Walking through a nanobody's predicted interface with acylphosphatase

The target is acylphosphatase from Rhizobium, and the binder is a nanobody; residues are numbered sequentially along each chain.

Target sequence: MGPVTSHLQERMTIIGDLRAASFIPWIRRHAAKLGLSHSISHASSMRIELELSGPEELIDMMEVGCSLGPIDVWVESIERTVMIGETA
Starting binder, the first template: QVQLVESGGGLVQPGGSLRLSCAASGSTFSINFMGWYRQAPGKQRELVAHITSRGATIYADSVKGRFTISRDNAKNTVYLQMNSLKPEDTAVYYCNEQPRYYEGGTYIYLPKYGSWGQGTQVTVSS

Where this document speaks of an effect on binding, it means a computer's prediction; the structures are computed too, and nothing here was measured.

1. The edit is Y107H, in the binder's CDR3. In the template, Y107 meets the target through a backbone-to-backbone hydrogen bond with R80. Probably, Y107H leaves the binder binding the target much less tightly, by prediction, so the template stays as it is. The model gives no reliable placement for H107, so there are no new contacts to read. Histidine's ring is smaller and more polar than tyrosine's, which may suit this spot poorly.

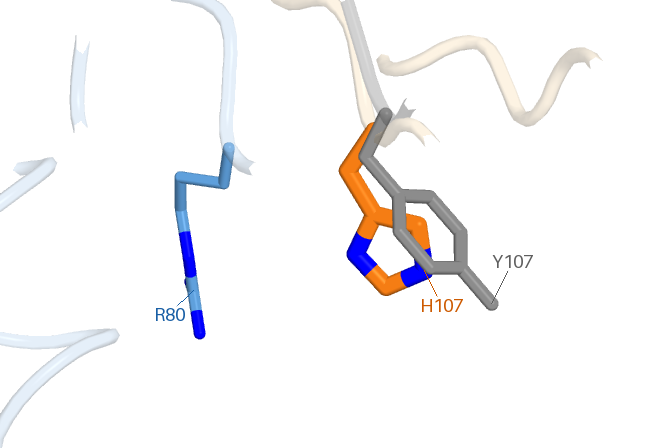
Close-up of Y107H near target residue R80, with the old side chain in gray, the new one in orange and the target in blue. Dashes in these pictures mark polar contacts in a single prediction; the description keeps to bonds found in a majority of the models.

2. Two edits arrive together in CDR2: S53H and A56K. S53 sits near the target's D60 with little real contact, while A56 rests against E57 and M61. The binder with S53H and A56K is predicted to underperform the running best by a wide margin, and the template is kept. Neither new side chain is placed with confidence. Both are much larger than the ones they replace, so crowding is a possible cause, but the pair cannot show which edit does the harm.

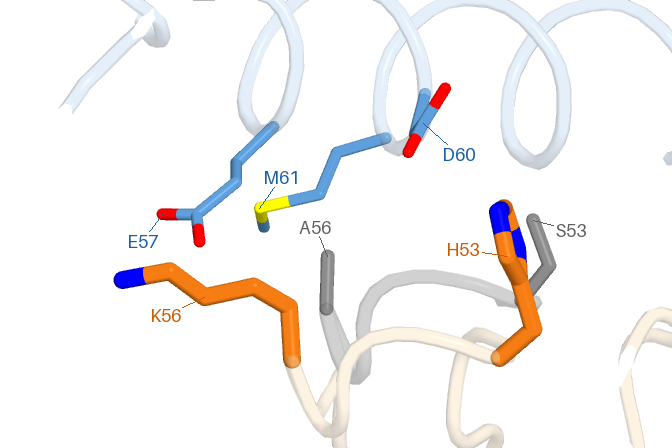
Close-up of S53H and A56K near target residues E57, D60 and M61.

3. Two more CDR2 edits are made at once: H50I and R54S. H50 touches the target's V64 and L68. R54 forms salt bridges with E56 and D60, but also lies close to R80, which carries the same charge. It is binding to the target that is assessed for the H50I and R54S variant; the variant is predicted to bind more strongly than the running best, and it becomes the template. I50 keeps V64 but not L68. S54 contacts E56 and E57 and hydrogen-bonds to D60 through both its backbone and its side chain. Elsewhere, the binder's L47 loses L68 and Y109 loses a hydrogen bond to S67. Nonpolar isoleucine may suit V64 better than histidine does, though the edits are not separated here.

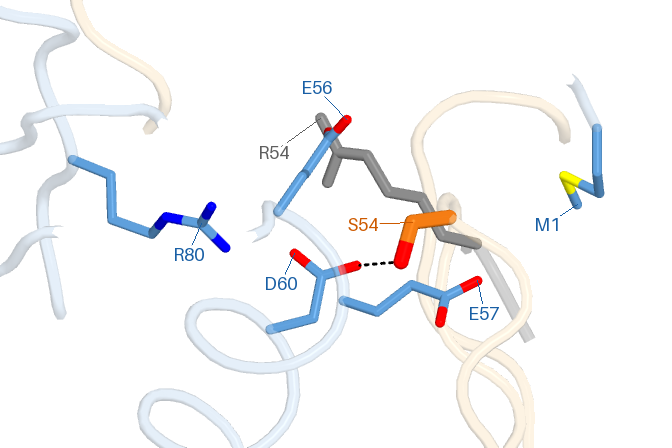
Close-up of R54S near target residues M1, E56, E57, D60 and R80.

4. The edit is T52H, also in CDR2. T52 packs against the target's D60 and hydrogen-bonds to it. Effect on affinity, T52H: predicted to be strongly detrimental, so the template does not change. H52 has no dependable position in the model. Histidine is considerably bulkier than threonine, and the space beside D60 may not accommodate it.

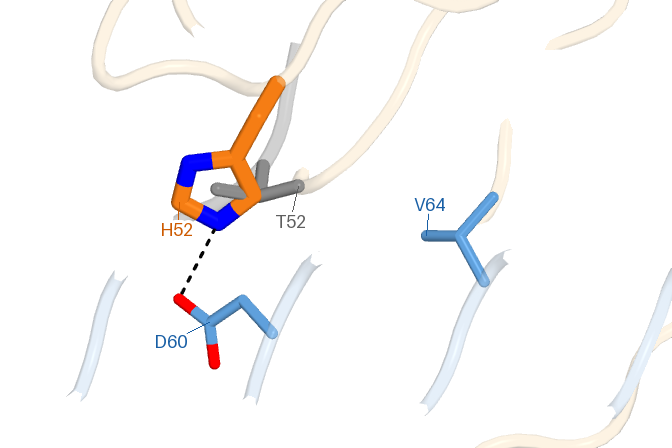
Close-up of T52H near target residues D60 and V64.

5. The edit is G105D, in CDR3. G105 lies near the target's R80, T81 and V82 but makes only marginal contact. Probably, G105D leaves the binder binding the target far less tightly, according to the model, and the template stands. D105 has the same marginal neighbors as before, so the contacts do not explain the loss. Glycine has no side chain beyond a hydrogen, so the added bulk may itself be unwelcome.

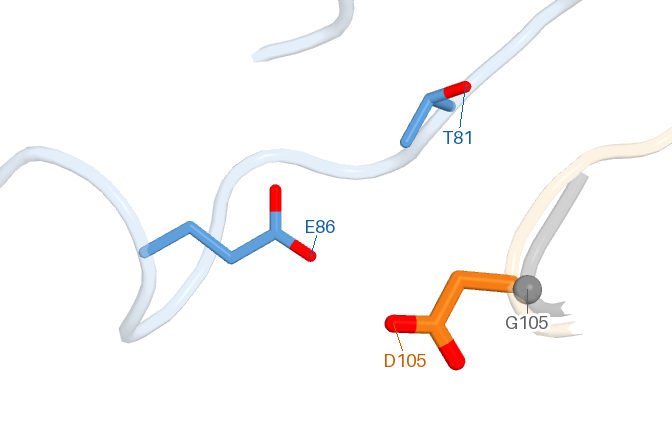
Close-up of G105D near target residues T81 and E86.

6. The edit is Y109F, in CDR3. Y109 packs against the target's E63, S67 and I78 and shares a backbone-to-backbone hydrogen bond with I78. The binder with Y109F roughly matches the running best in the prediction, and the template is retained. F109 keeps every one of those contacts. The two residues differ only by a hydroxyl group, which seems to add little here.

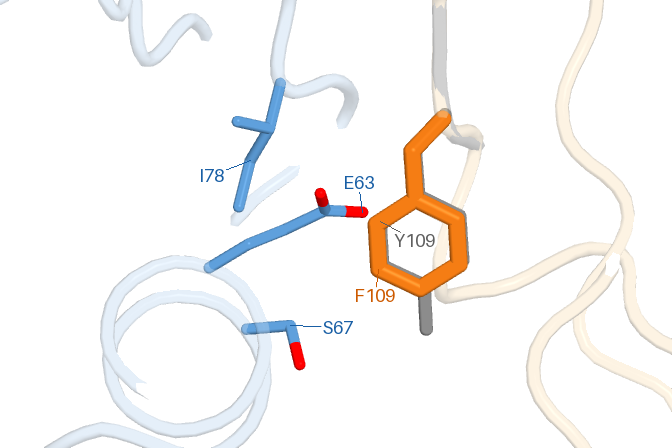
Close-up of Y109F near target residues E63, S67 and I78.

7. The edit is R100Y, in CDR3. R100 forms a salt bridge with the target's E63, although R80, of like charge, is also close. It is binding to the target that is assessed for the R100Y variant; the variant is predicted to bind much less strongly than the running best, and the template remains. Y100 cannot be placed reliably. Tyrosine carries no positive charge to pair with E63, which is the likeliest reason.

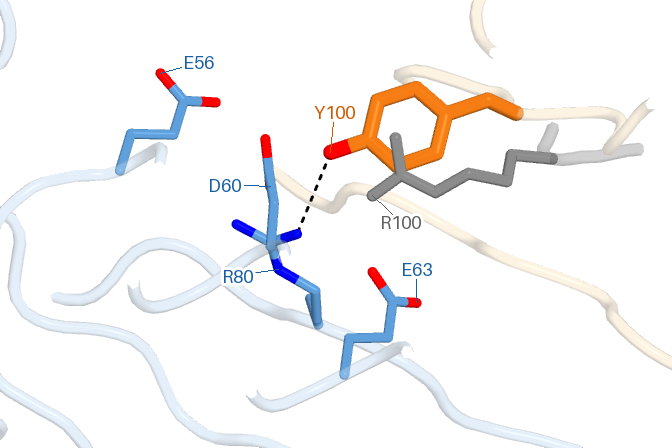
Close-up of R100Y near target residues E56, D60, E63 and R80.

8. The edit is Y109R, at the position where phenylalanine was tried. Y109 still packs against the target's E63, S67 and I78 and bonds to I78 through the backbone. Effect on affinity, Y109R: predicted to be beneficial, and this variant becomes the template. R109 forms a salt bridge with E63, and its side chain also hydrogen-bonds to E63's backbone and to S67; the backbone bond to I78 survives. The binder's Y113 now packs on E76, while S54 loses E57 and R100 loses its salt bridge with E63. Opposite charges suit each other at E63, but with one salt bridge replacing another, the contacts explain the gain only in part.

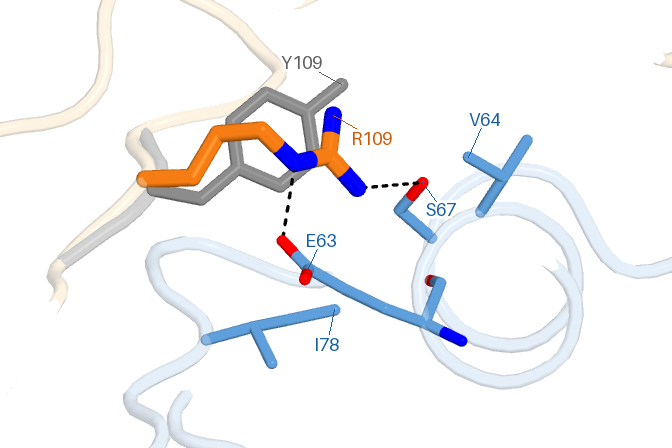
Close-up of Y109R near target residues E63, V64, S67 and I78.

9. The edit is F33Y, in CDR1. F33 packs against the target's E63 and V64. Probably, F33Y leaves the binder binding the target about as tightly, as modelled, and the template is unchanged. Y33 keeps both contacts and adds hydrogen bonds to D60, E63 and R80. Those bonds may be offset by the cost of taking a polar hydroxyl out of water.

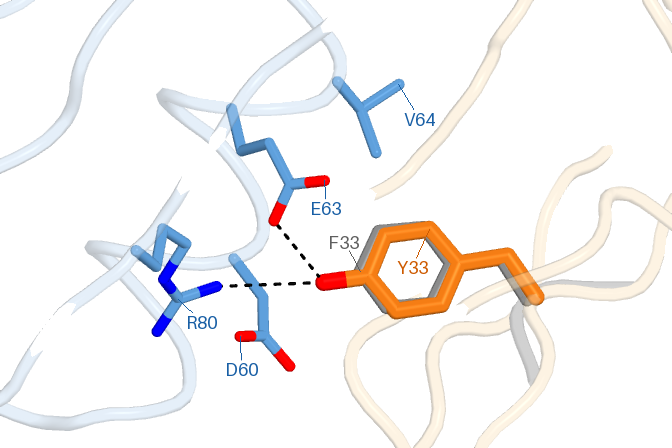
Close-up of F33Y near target residues D60, E63, V64 and R80.

10. The edit is Y107R, back at the CDR3 position whose backbone bonds to the target's R80. The binder with Y107R is predicted to underperform the running best, and the template is kept. R107 retains the backbone bond and gains salt bridges with E10 and E56, yet it also brings a positive charge close to R80. That repulsion, together with the loss of the aromatic ring, may outweigh the new pairings.

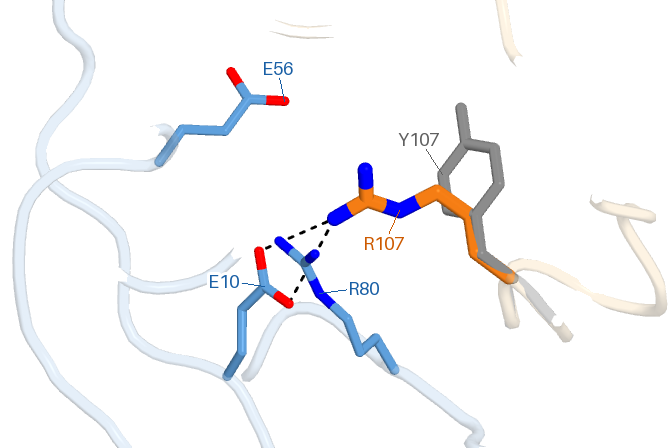
Close-up of Y107R near target residues E10, E56 and R80.

11. The edit is R109L. R109 holds the target's E63 by a salt bridge and a hydrogen bond, and also bonds to S67 and I78. It is binding to the target that is assessed for the R109L variant; the variant is predicted to bind about as strongly as the running best, so the template stays. L109 packs on E63 and I78 and keeps the backbone bond to I78. The binder's R100 regains its salt bridge with E63, which may compensate for the charge lost at 109.

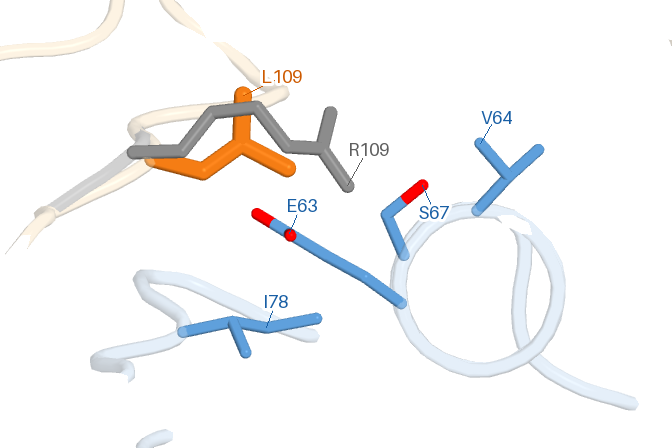
Close-up of R109L near target residues E63, V64, S67 and I78.

12. The edit is S54R, which restores the starting residue in CDR2. S54 packs on the target's E56 and hydrogen-bonds to D60. Effect on affinity, S54R: essentially none expected, and the template is retained. R54 packs on E56, E57 and D60 and forms salt bridges with E56 and D60, while the binder's L47 touches L68 again. The gain in charge pairing may be cancelled by R54's closeness to R80, a like charge.

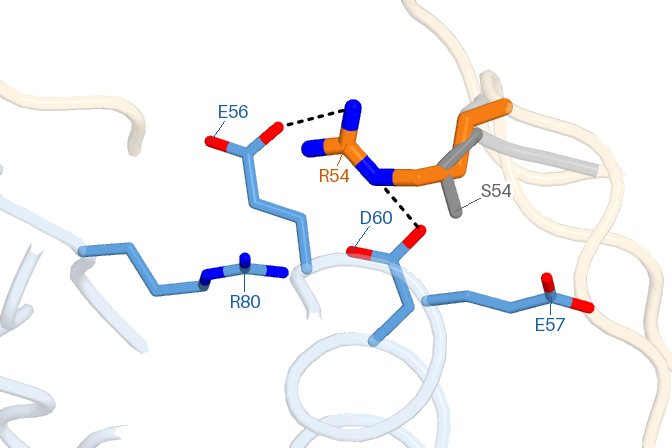
Close-up of S54R near target residues E56, E57, D60 and R80.

13. The edit is R109N. As before, R109 bonds to the target's E63, S67 and I78. Probably, R109N leaves the binder binding the target more tightly, by prediction, and this variant becomes the template. N109 packs on E63, hydrogen-bonds to it and keeps the backbone bond to I78. The binder's R100 recovers its salt bridge with E63, and Q98 gains a hydrogen bond to S67. A short polar side chain may serve E63 while leaving R100 free to pair with it.

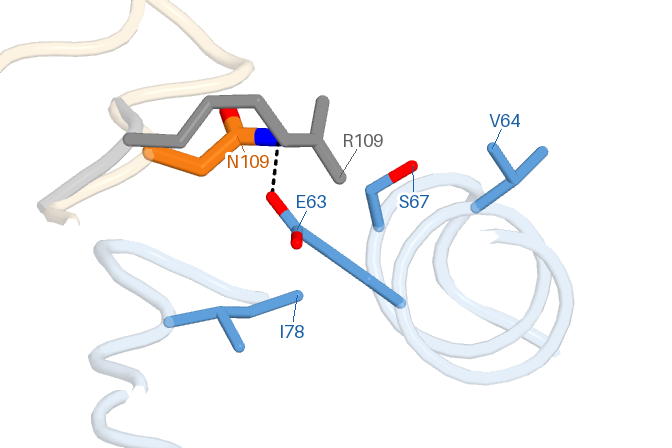
Close-up of R109N near target residues E63, V64, S67 and I78.

14. The edit is I58L, in CDR2. I58 packs against the target's M61 and V64. The binder with I58L is predicted to match the running best closely, and the template does not change. L58 keeps M61 but loses V64, while the binder's I50 picks up L68. Isoleucine and leucine are alike in size and equally nonpolar, so a near-even exchange is plausible.

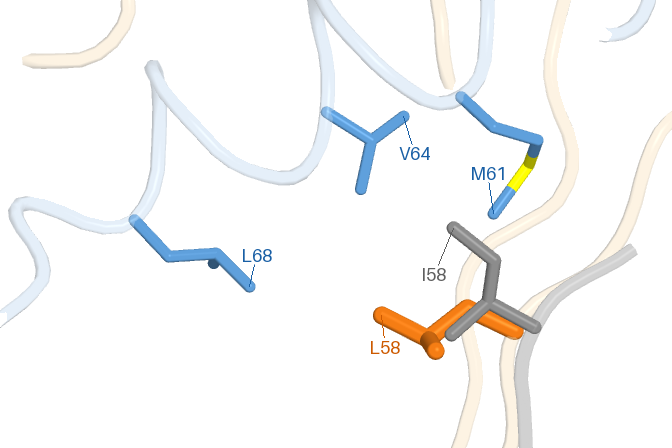
Close-up of I58L near target residues M61, V64 and L68.

15. The edit is N109V. N109 packs on and hydrogen-bonds to the target's E63, and its backbone bonds to I78. It is binding to the target that is assessed for the N109V variant; the variant is predicted to bind less strongly than the running best, and the template stands. V109 keeps only the backbone bond. Elsewhere in the binder, Q98 loses S67, I108 loses E79, and P111 exchanges V75 for S77. Valine's side chain cannot hydrogen-bond to E63, a likely part of the loss.

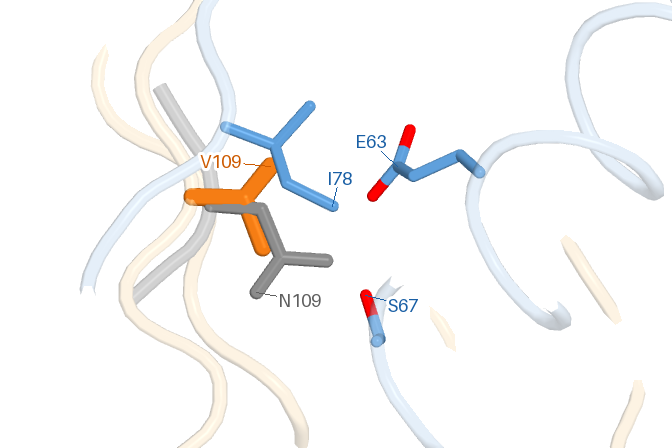
Close-up of N109V near target residues E63, S67 and I78.

16. The edit is Y107E. Y107 still meets the target's R80 through the backbone. Effect on affinity, Y107E: predicted to be strongly detrimental, so the template is kept. E107 keeps the backbone bond. The binder's P111 gains E76, but Q98 loses its bond to S67 and N109 no longer packs on E63. A negative charge near R80 might be expected to help, so the missing aromatic ring is the likelier problem.

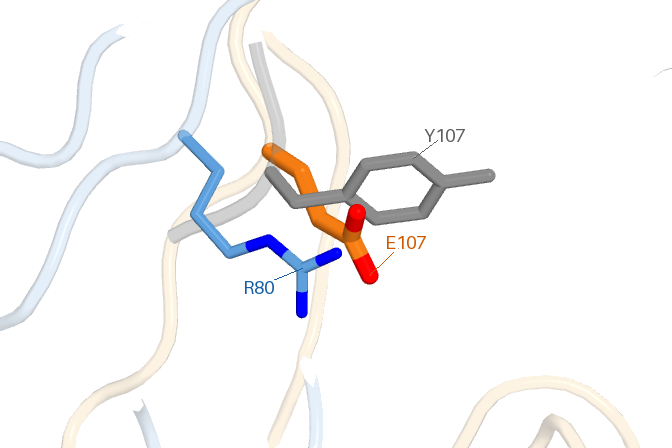
Close-up of Y107E near target residue R80.

17. The edit is Y107F, at the same position, with the same backbone bond to the target's R80 at stake. Probably, Y107F leaves the binder binding the target about as tightly, in the model's estimate, and the template is unchanged. F107 keeps the bond. The aromatic ring remains and only the hydroxyl goes, which suggests that the hydroxyl matters little.

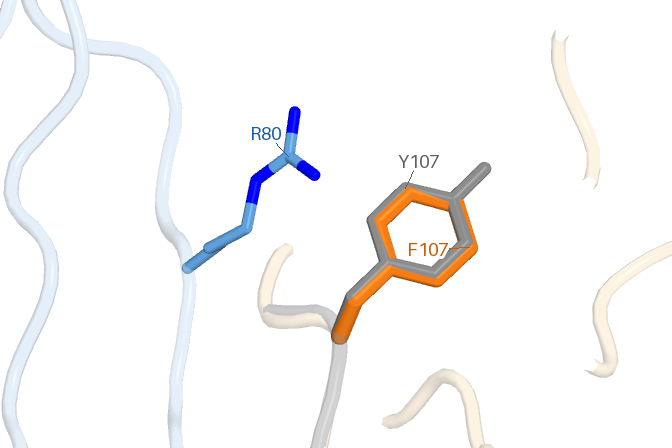
Close-up of Y107F near target residue R80.

18. Two CDR3 edits are paired: Q98H and Y107H. Q98 hydrogen-bonds to the target's S67, and Y107 bonds to R80 through the backbone. The binder with Q98H and Y107H is predicted to underperform the running best badly, and the template remains. H98 stays near S67 without the hydrogen bond, while H107 keeps its backbone bond. Y107H alone was also predicted to be harmful in the starting design, so it may account for much of this; Q98H is never tested by itself.

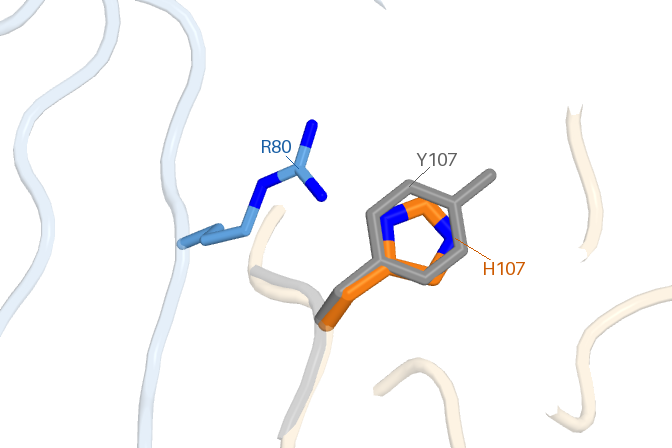
Close-up of Y107H near target residue R80.

19. Two CDR3 edits are paired again: T106L and P111R. T106 packs on the target's E79 and hydrogen-bonds to T81; P111 packs on S67 and V75. It is binding to the target that is assessed for the T106L and P111R variant; the variant is predicted to bind far less strongly than the running best, and the template stays. L106 touches only T81. R111 packs on S67, V75 and E76, with a side-chain hydrogen bond to S67's backbone and a backbone-to-backbone bond to E76. The binder's G105 gains a backbone bond to T81, but K112 loses W74 and Y113 loses its hydrogen bond to E76. Leucine's side chain cannot replace threonine's hydrogen bond, though the two edits' shares remain unknown.

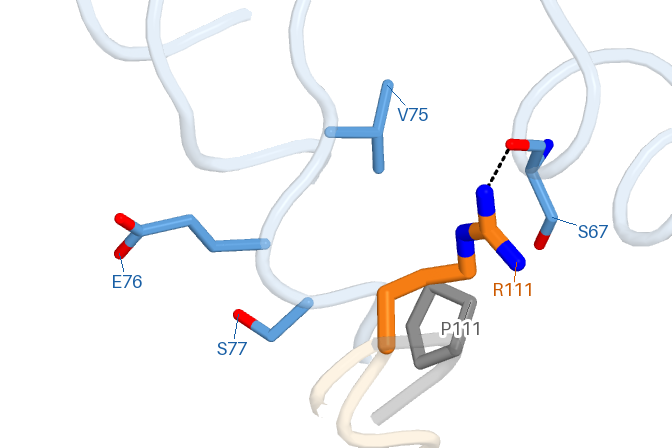
Close-up of P111R near target residues S67, V75, E76 and S77.

The best design overall is the variant with R109N. It differs from the starting binder by H50I, R54S and Y109N, and is predicted to bind far more strongly.

Final binder sequence: QVQLVESGGGLVQPGGSLRLSCAASGSTFSINFMGWYRQAPGKQRELVAIITSSGATIYADSVKGRFTISRDNAKNTVYLQMNSLKPEDTAVYYCNEQPRYYEGGTYINLPKYGSWGQGTQVTVSS

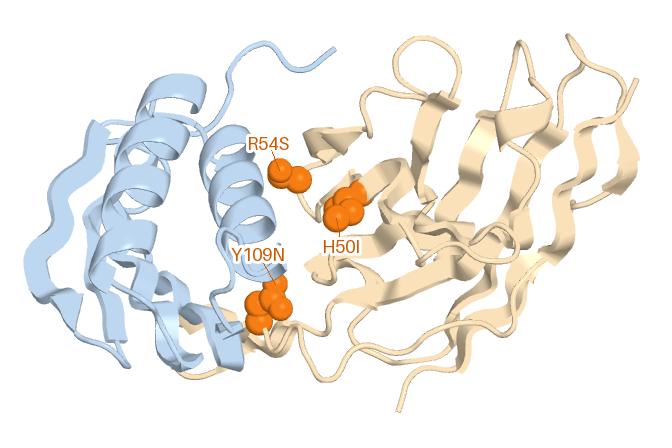
The whole final complex, with the target in pale blue, the binder in pale orange and the side chains that differ from the start as orange spheres.

What this target wants from a binder

The predictions favor a binder that meets both the target's acidic helix surface, around E56 to L68, and its neighboring strands, from W74 to V82. In CDR2, they favor nonpolar side chains facing M61 and V64: isoleucine or leucine at 58, and probably isoleucine at 50, though that edit was only tried alongside R54S. Position 54 tolerates serine or arginine. Threonine at 52 is worth keeping beside D60, where histidine fares badly.

In CDR3, R100 is best left in place to pair with E63. Position 109 does best with asparagine, which bonds to E63 without displacing R100; arginine and leucine come next, about equal, while valine falls behind asparagine. Position 107 wants tyrosine or phenylalanine, since histidine, glutamate and arginine all lose ground there even when the backbone bond to R80 survives. In CDR1, phenylalanine and tyrosine serve equally at 33.

The predictions advise against adding a side chain at G105, and against assuming that a new salt bridge will pay for itself, especially near R80. They also urge caution with bulky changes at 53 and 56, and with changes at 98, 106 and 111, though those edits were tried only in pairs and their separate effects remain open.